An arginine on a helix of the target, a MoaD family protein from a Nitrososphaeria archaeon, lies where the heavy and light chains of an antibody Fv meet. All structures and binding effects described here come from computation, and none has been measured.

Target sequence: MGIRVKLYSRLKEIAGKDEIILNQVPRNVGELIESISRTFGEEFRKAVYQEERLRDNLMILVNGHSIKLLKGIETPLTEDDNVSIDVIDLVEIIGGG

Starting Fv: VH: QVQLQESGPGLVAPSQSLSITCTVSGFSLTSSYINWVRQPPGKGLEWLGMIFSRGGTAYNSALKSRLSISKDNSKSQVFLKMNSLHTDDTARYYCAREVSPGGLYWGQGTTLTVSS VL: DIVLTQSPASLSASVGETVTITCRASGNADGKLAWYQQKQGKSPQLLVYSASKLADGVPSRFSGSGSGTQYSLKINSLQPEDFGSYYCQHFYPDSITFGGGTKLEIK

Numbering runs sequentially along each chain, without a standard antibody scheme. The arginine, target Arg38, pairs with heavy-chain Glu98 and rests against heavy-chain Tyr33, Met50 and Phe52. Nearby, the heavy chain meets target Glu34, while the light chain covers Thr39 and reaches the loop carrying Gln24. Each variant is built on and compared with the template, the best design so far.

## Variant 1: heavy-chain 54 and 101

With heavy-chain Arg54Met + Pro101Thr, computed binding goes down sharply. In the template, Arg54 lies against target Glu34 and hydrogen-bonds to the backbone of target Glu52, while Pro101 has no lasting contact. Methionine gives up a positive charge in acidic surroundings, a plausible cost, but the variant yields no reliable complex in which to check this.

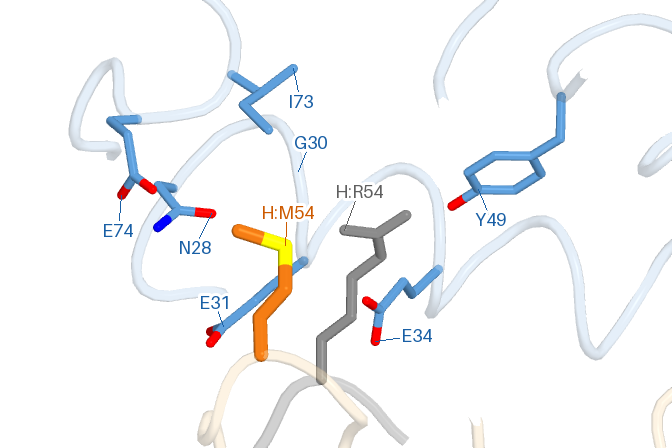
Heavy-chain Arg54Met near target Glu31 and Glu34, with the old side chain gray, the new one orange and target residues blue. Each close-up shows one of several predicted models, with close polar atoms joined by dashes; a bond that most other predictions lack is treated as absent in the text.

## Variant 2: heavy-chain 55, light-chain 32

Heavy-chain Gly55Gln + light-chain Lys32Ser sends computed binding far down. Gly55 only grazes target Arg27, whereas Lys32 lies across target Thr39 and Phe40. Serine is probably too short to cover that patch, though the new binding arrangement is too uncertain to tell.

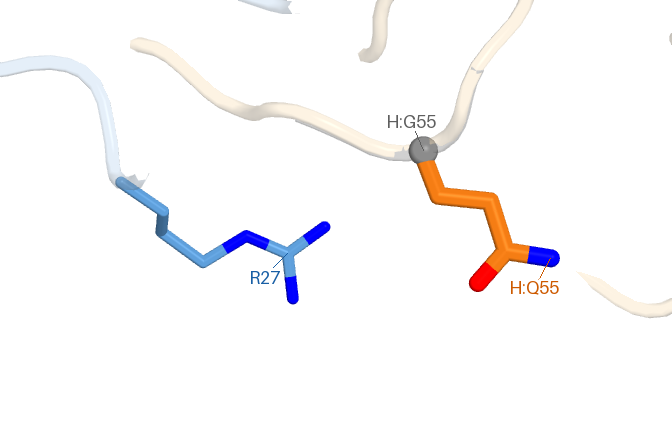
Heavy-chain Gly55Gln beside target Arg27, with the variant overlaid on the earlier design's pose.

## Variant 3: heavy-chain 53, light-chain 94

Computed binding drops steeply for heavy-chain Ser53Thr + light-chain Asp94Thr. Ser53 hydrogen-bonds to target Glu34, and Asp94 to the backbone of target Asn23 and Gln24. No dependable pose emerges. Threonine retains serine's hydroxyl but cannot replace a carboxylate, so position 94 is the likelier cause.

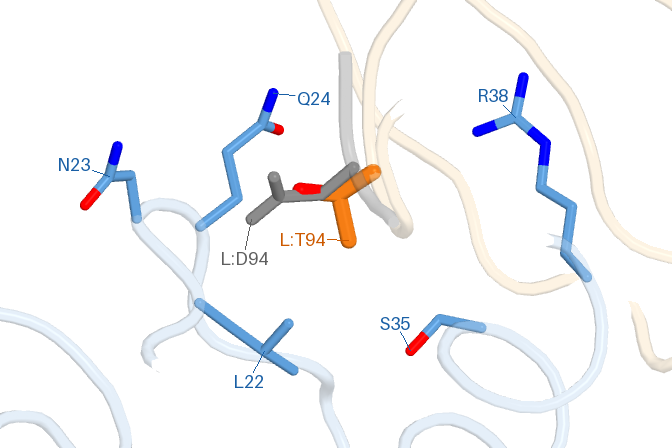
Light-chain Asp94Thr beside target Leu22, Asn23 and Gln24.

## Variant 4: four loop positions

Heavy-chain Phe52Asn + Arg54Tyr + Pro101Asp, together with light-chain Asp94His, brings a large fall in computed binding. The mutations remove the ring lying on target Glu34, Ser35 and Arg38, the arginine beside Glu34, and the carboxylate holding the Gln24 loop. The Fv cannot be placed with confidence, and the costs cannot be separated.

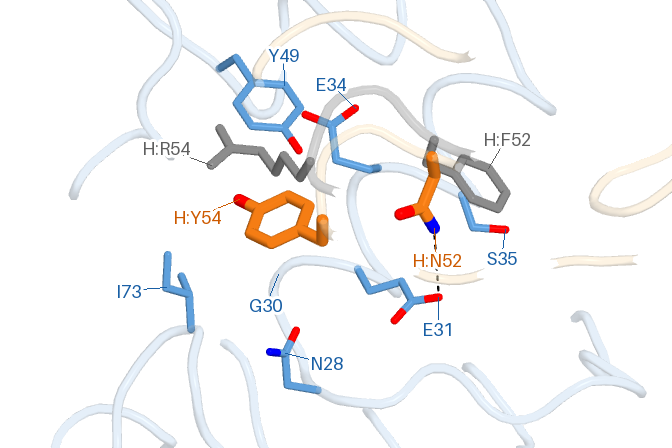
Heavy-chain Arg54Tyr and Phe52Asn near target Glu31, Glu34 and Ser35.

## Variant 5: heavy-chain 52, light-chain 96

With heavy-chain Phe52Leu + light-chain Ile96Glu, computed binding goes up sharply. Ile96 hardly reaches target Arg38, but Glu96 forms a salt bridge with it, giving the arginine a second acidic partner. Leu52 still rests on target Glu34 and Ser35 but lets go of Arg38. Heavy-chain Tyr33 gains a hydrogen bond to target Arg45, and light-chain Lys32 gains one to the backbone of Thr39. The salt bridge is the most plausible source of the gain, although it is not tested alone. Both mutations enter the template.

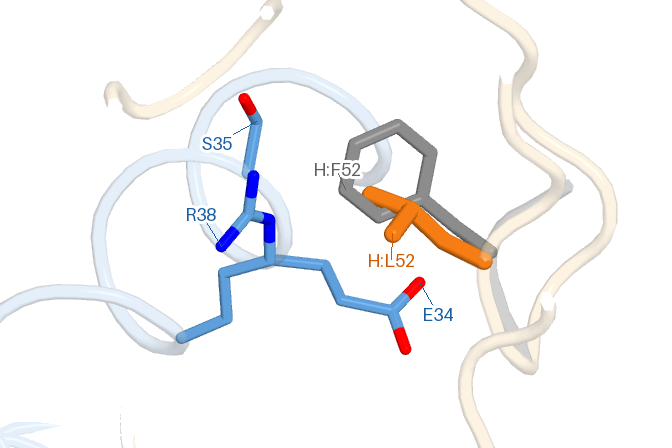
Heavy-chain Phe52Leu against target Glu34, Ser35 and Arg38.

## Variant 6: light-chain 32 and 96

Light-chain Lys32Val + Glu96Tyr lowers computed binding greatly. Val32 loses lysine's contacts with target Thr39 and Phe40, and Tyr96 merely brushes Arg38 where glutamate formed a salt bridge. The result fits a need for reach at 32 and negative charge at 96, without showing which matters more.

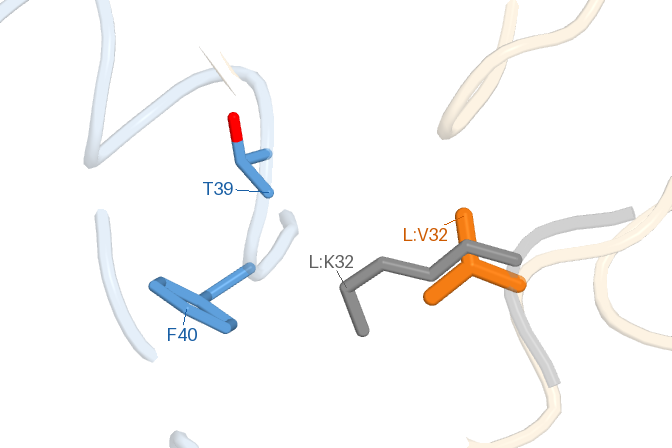
Light-chain Lys32Val beside target Thr39 and Phe40.

## Variant 7: heavy-chain 53, light-chain 91

Computed binding goes up for heavy-chain Ser53Pro + light-chain Phe91Ile. Proline trades hydrogen bonds to target Glu34 for nonpolar contact, and heavy-chain Tyr33 picks up a bond to that residue's backbone. Ile91 touches target Arg38 as well as Thr39, where phenylalanine touched only Thr39. A snugger fit along the helix may offset the lost bonds. This pair is carried forward.

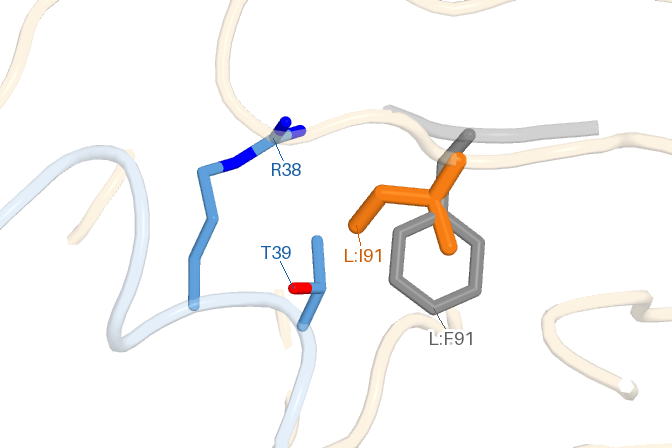
Light-chain Phe91Ile beside target Arg38 and Thr39.

## Variant 8: four loop positions

For heavy-chain Pro53Thr + Arg54Asp + Ser100His with light-chain Tyr92Leu, computed binding goes down a long way. Arg54 forms a salt bridge with target Glu74 in the template; Asp54 instead puts a negative charge near target Glu31 and Glu34, and repulsion is a likely penalty. Thr53 hydrogen-bonds to Glu34, His100 makes no steady contact, and Leu92 loses tyrosine's hold on target Ile21.

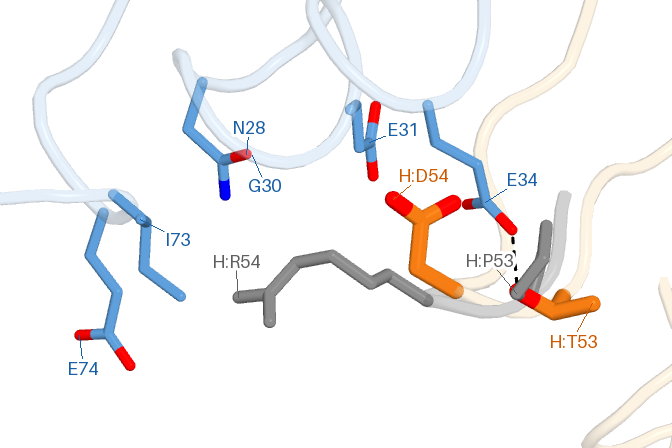
Heavy-chain Arg54Asp and Pro53Thr near target Glu31, Glu34 and Glu74.

## Variant 9: heavy-chain 56, light-chain 92

A steep drop in computed binding follows heavy-chain Gly56Lys + light-chain Tyr92Met. Lys56 lies against target Glu31 without forming a salt bridge, and glycine's backbone hydrogen bond to that residue disappears. Met92 keeps the backbone bond to target Arg38 but leaves Ile21. Several neighboring contacts also vanish, suggesting a looser fit overall.

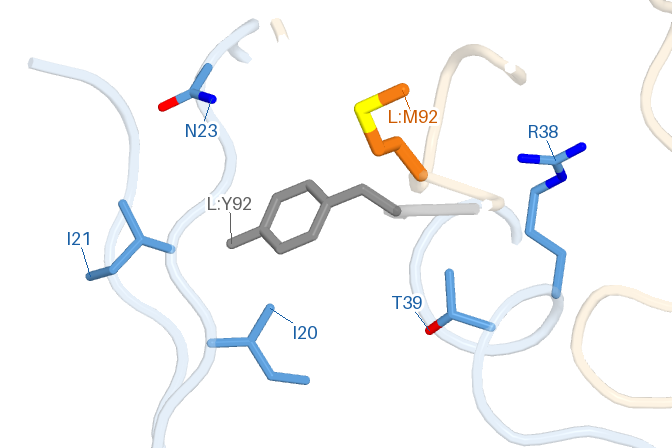
Light-chain Tyr92Met near target Ile21 and Arg38.

## Variant 10: four loop positions

Heavy-chain Pro53Ser + Gly56Tyr with light-chain Ile91Phe + Tyr92Ser raises computed binding. Tyr56 keeps the backbone bond to target Glu31, spreads over Gln24, Pro26, Glu31 and Ser35, and hydrogen-bonds to the backbone of Gln24. Ser53 again bonds to target Glu34, and Phe91 touches only Thr39. Ser92 retains the backbone bond to target Arg38 but gives up Ile21, so that contact is dispensable here.

Since positions 53 and 91 simply revert, the newly covered surface under Tyr56 is the most appealing explanation, though Ser92 may contribute. All four mutations pass into the template.

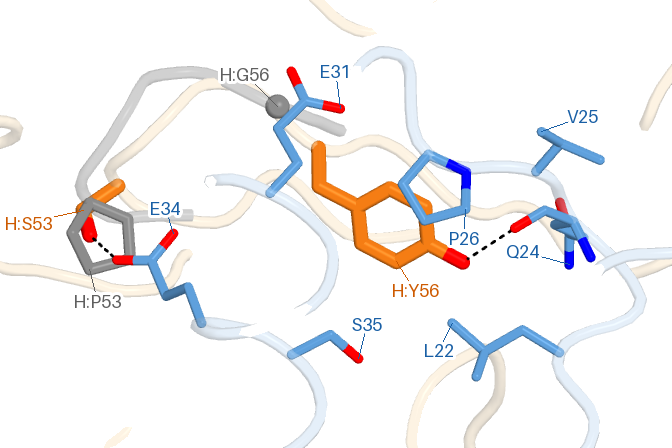
Heavy-chain Gly56Tyr and Pro53Ser near target Gln24, Pro26, Glu31, Glu34 and Ser35.

## Variant 11: heavy-chain 56, light-chain 93

With heavy-chain Tyr56Lys + light-chain Pro93Gln, computed binding falls sharply. The variant gives up the ring spanning target Gln24 to Ser35 and the proline seated on target Leu22 and Thr39. Flexible polar side chains probably fill these spots poorly, but there is no trustworthy pose to inspect.

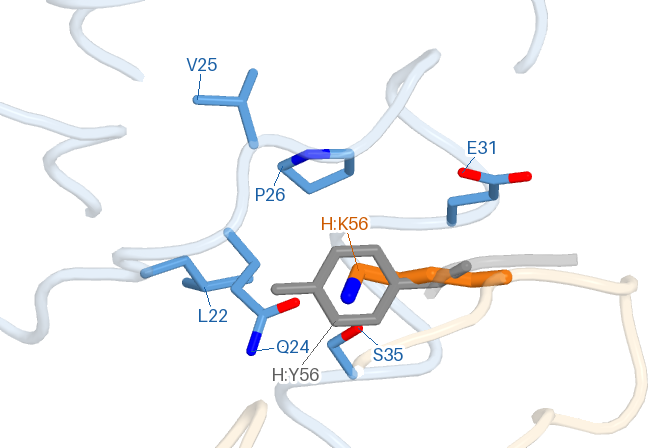
Heavy-chain Tyr56Lys near target Gln24, Pro26, Glu31 and Ser35.

## Variant 12: heavy-chain 52, light-chain 94

Heavy-chain Leu52Gly + light-chain Asp94Gly takes computed binding far down. Leu52 covers target Ser35 and Arg38, and Asp94 grips the backbone of Asn23 and Gln24. Glycine removes both side chains and may also loosen both loops. As with every other replacement of Asp94, the complex is left uncertain, though this residue is never changed alone.

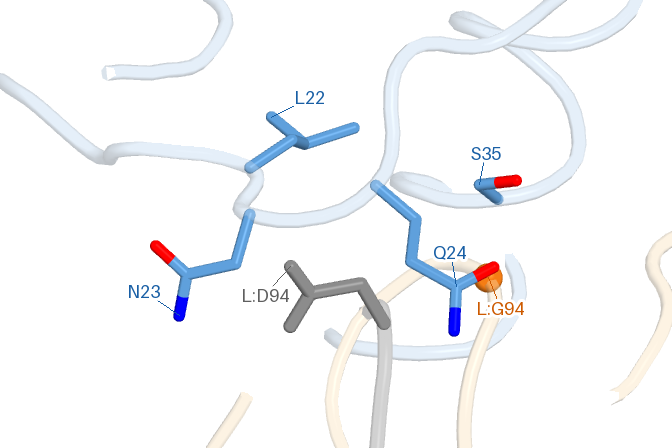
Light-chain Asp94Gly beside target Leu22, Asn23 and Gln24.

## Variant 13: heavy-chain 33 and 55

Computed binding goes down with heavy-chain Tyr33Gly + Gly55Ser. Removing the tyrosine ends its packing on target Glu34 and Arg38 and its hydrogen bond to Arg45. Ser55, like glycine, only skims target Arg27 and Glu31, so the loss more likely arises at 33.

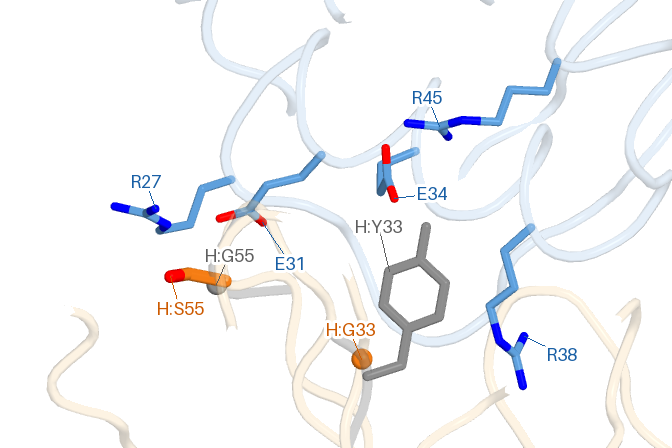
Heavy-chain Tyr33Gly and Gly55Ser with target Arg27, Glu31, Glu34, Arg38 and Arg45.

## Variant 14: heavy-chain 33, light-chain 92

Heavy-chain Tyr33Phe + light-chain Ser92Asn lowers computed binding. Phe33 preserves the ring contacts with target Glu34 and Arg38 but has no hydroxyl for Arg45. Asn92 makes the same backbone bond to Arg38 as serine. Both replacements of Tyr33 lose the Arg45 bond, which suggests that the hydroxyl matters, although each comes with a second mutation.

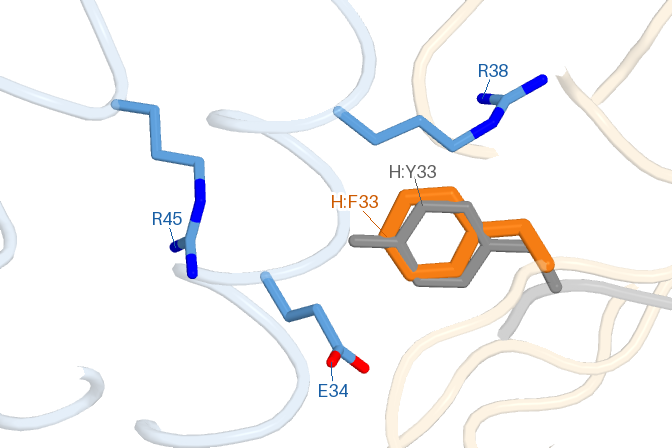
Heavy-chain Tyr33Phe among target Glu34, Arg38 and Arg45.

## Variant 15: four loop positions

Heavy-chain Ser53Arg + Gly55Trp with light-chain Phe91Asp + Pro93Leu produces a large drop in computed binding. Yet Asp91 forms a salt bridge with target Arg38, and Leu93 reaches target Ile20, Ile36 and Phe40 in addition to proline's partners. Arg53 pairs with target Glu42 but approaches the like charge of Arg45, and Trp55 finds no stable contact.

Heavy-chain residues 33, 53 and 54 all lose interactions with target Glu34. This, or crowding a third carboxylate around Arg38, may outweigh the additions; the contacts alone do not settle it.

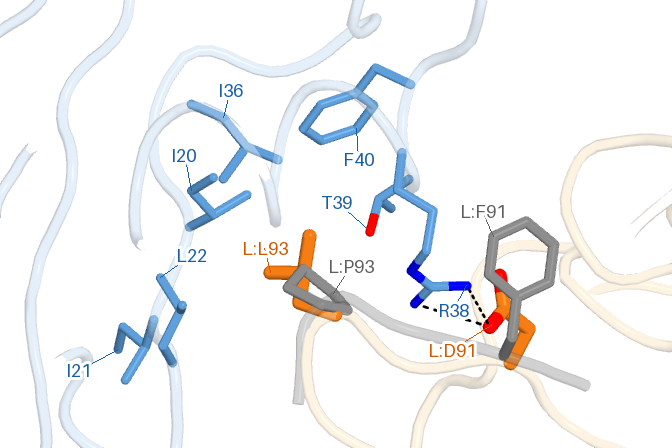
Light-chain Pro93Leu and Phe91Asp near target Ile20, Leu22, Arg38, Thr39 and Phe40.

## The resulting design

Variant 10 is the best overall, with a confidently modelled interface and computed binding far above the start. It differs from the starting Fv by heavy-chain Phe52Leu + Gly56Tyr and light-chain Tyr92Ser + Ile96Glu.

Final Fv: VH: QVQLQESGPGLVAPSQSLSITCTVSGFSLTSSYINWVRQPPGKGLEWLGMILSRGYTAYNSALKSRLSISKDNSKSQVFLKMNSLHTDDTARYYCAREVSPGGLYWGQGTTLTVSS VL: DIVLTQSPASLSASVGETVTITCRASGNADGKLAWYQQKQGKSPQLLVYSASKLADGVPSRFSGSGSGTQYSLKINSLQPEDFGSYYCQHFSPDSETFGGGTKLEIK

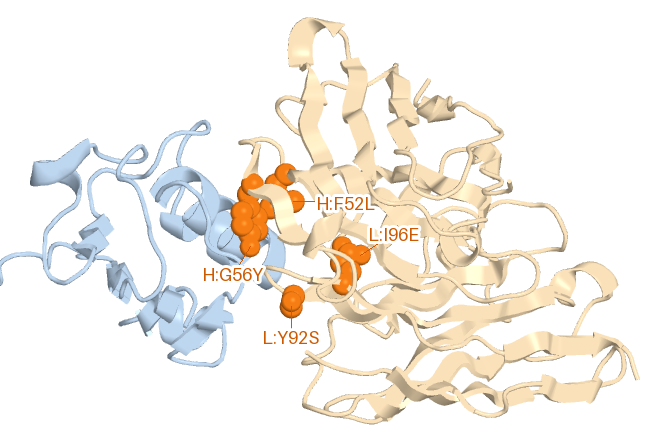
The final complex, with the target pale blue, the Fv pale orange and side chains that differ from the start as orange spheres.

## What the target wants

The predictions favor enclosing target Arg38 with two carboxylates, heavy-chain Glu98 and light-chain Glu96, and with packing from heavy-chain Tyr33, Met50 and Leu52. Tyrosine suits position 33 because it also bonds to target Arg45. The acidic face at target Glu31 and Glu34 is well matched by arginine at heavy-chain 54 and a small residue, serine or proline, at 53.

Around target Gln24, the models prefer a tyrosine at heavy-chain 56 and an aspartate at light-chain 94, both bonding to exposed backbone. Target Thr39 and its neighbors suit a long lysine at light-chain 32, a hydrophobic residue at 91 and proline at 93, with serine sufficient at 92.

The predictions argue against negative charge at heavy-chain 54, lysine at 56, bulk at 55, and stripping side chains from the main contacts. Because every variant combines mutations, these preferences remain inferences about individual positions.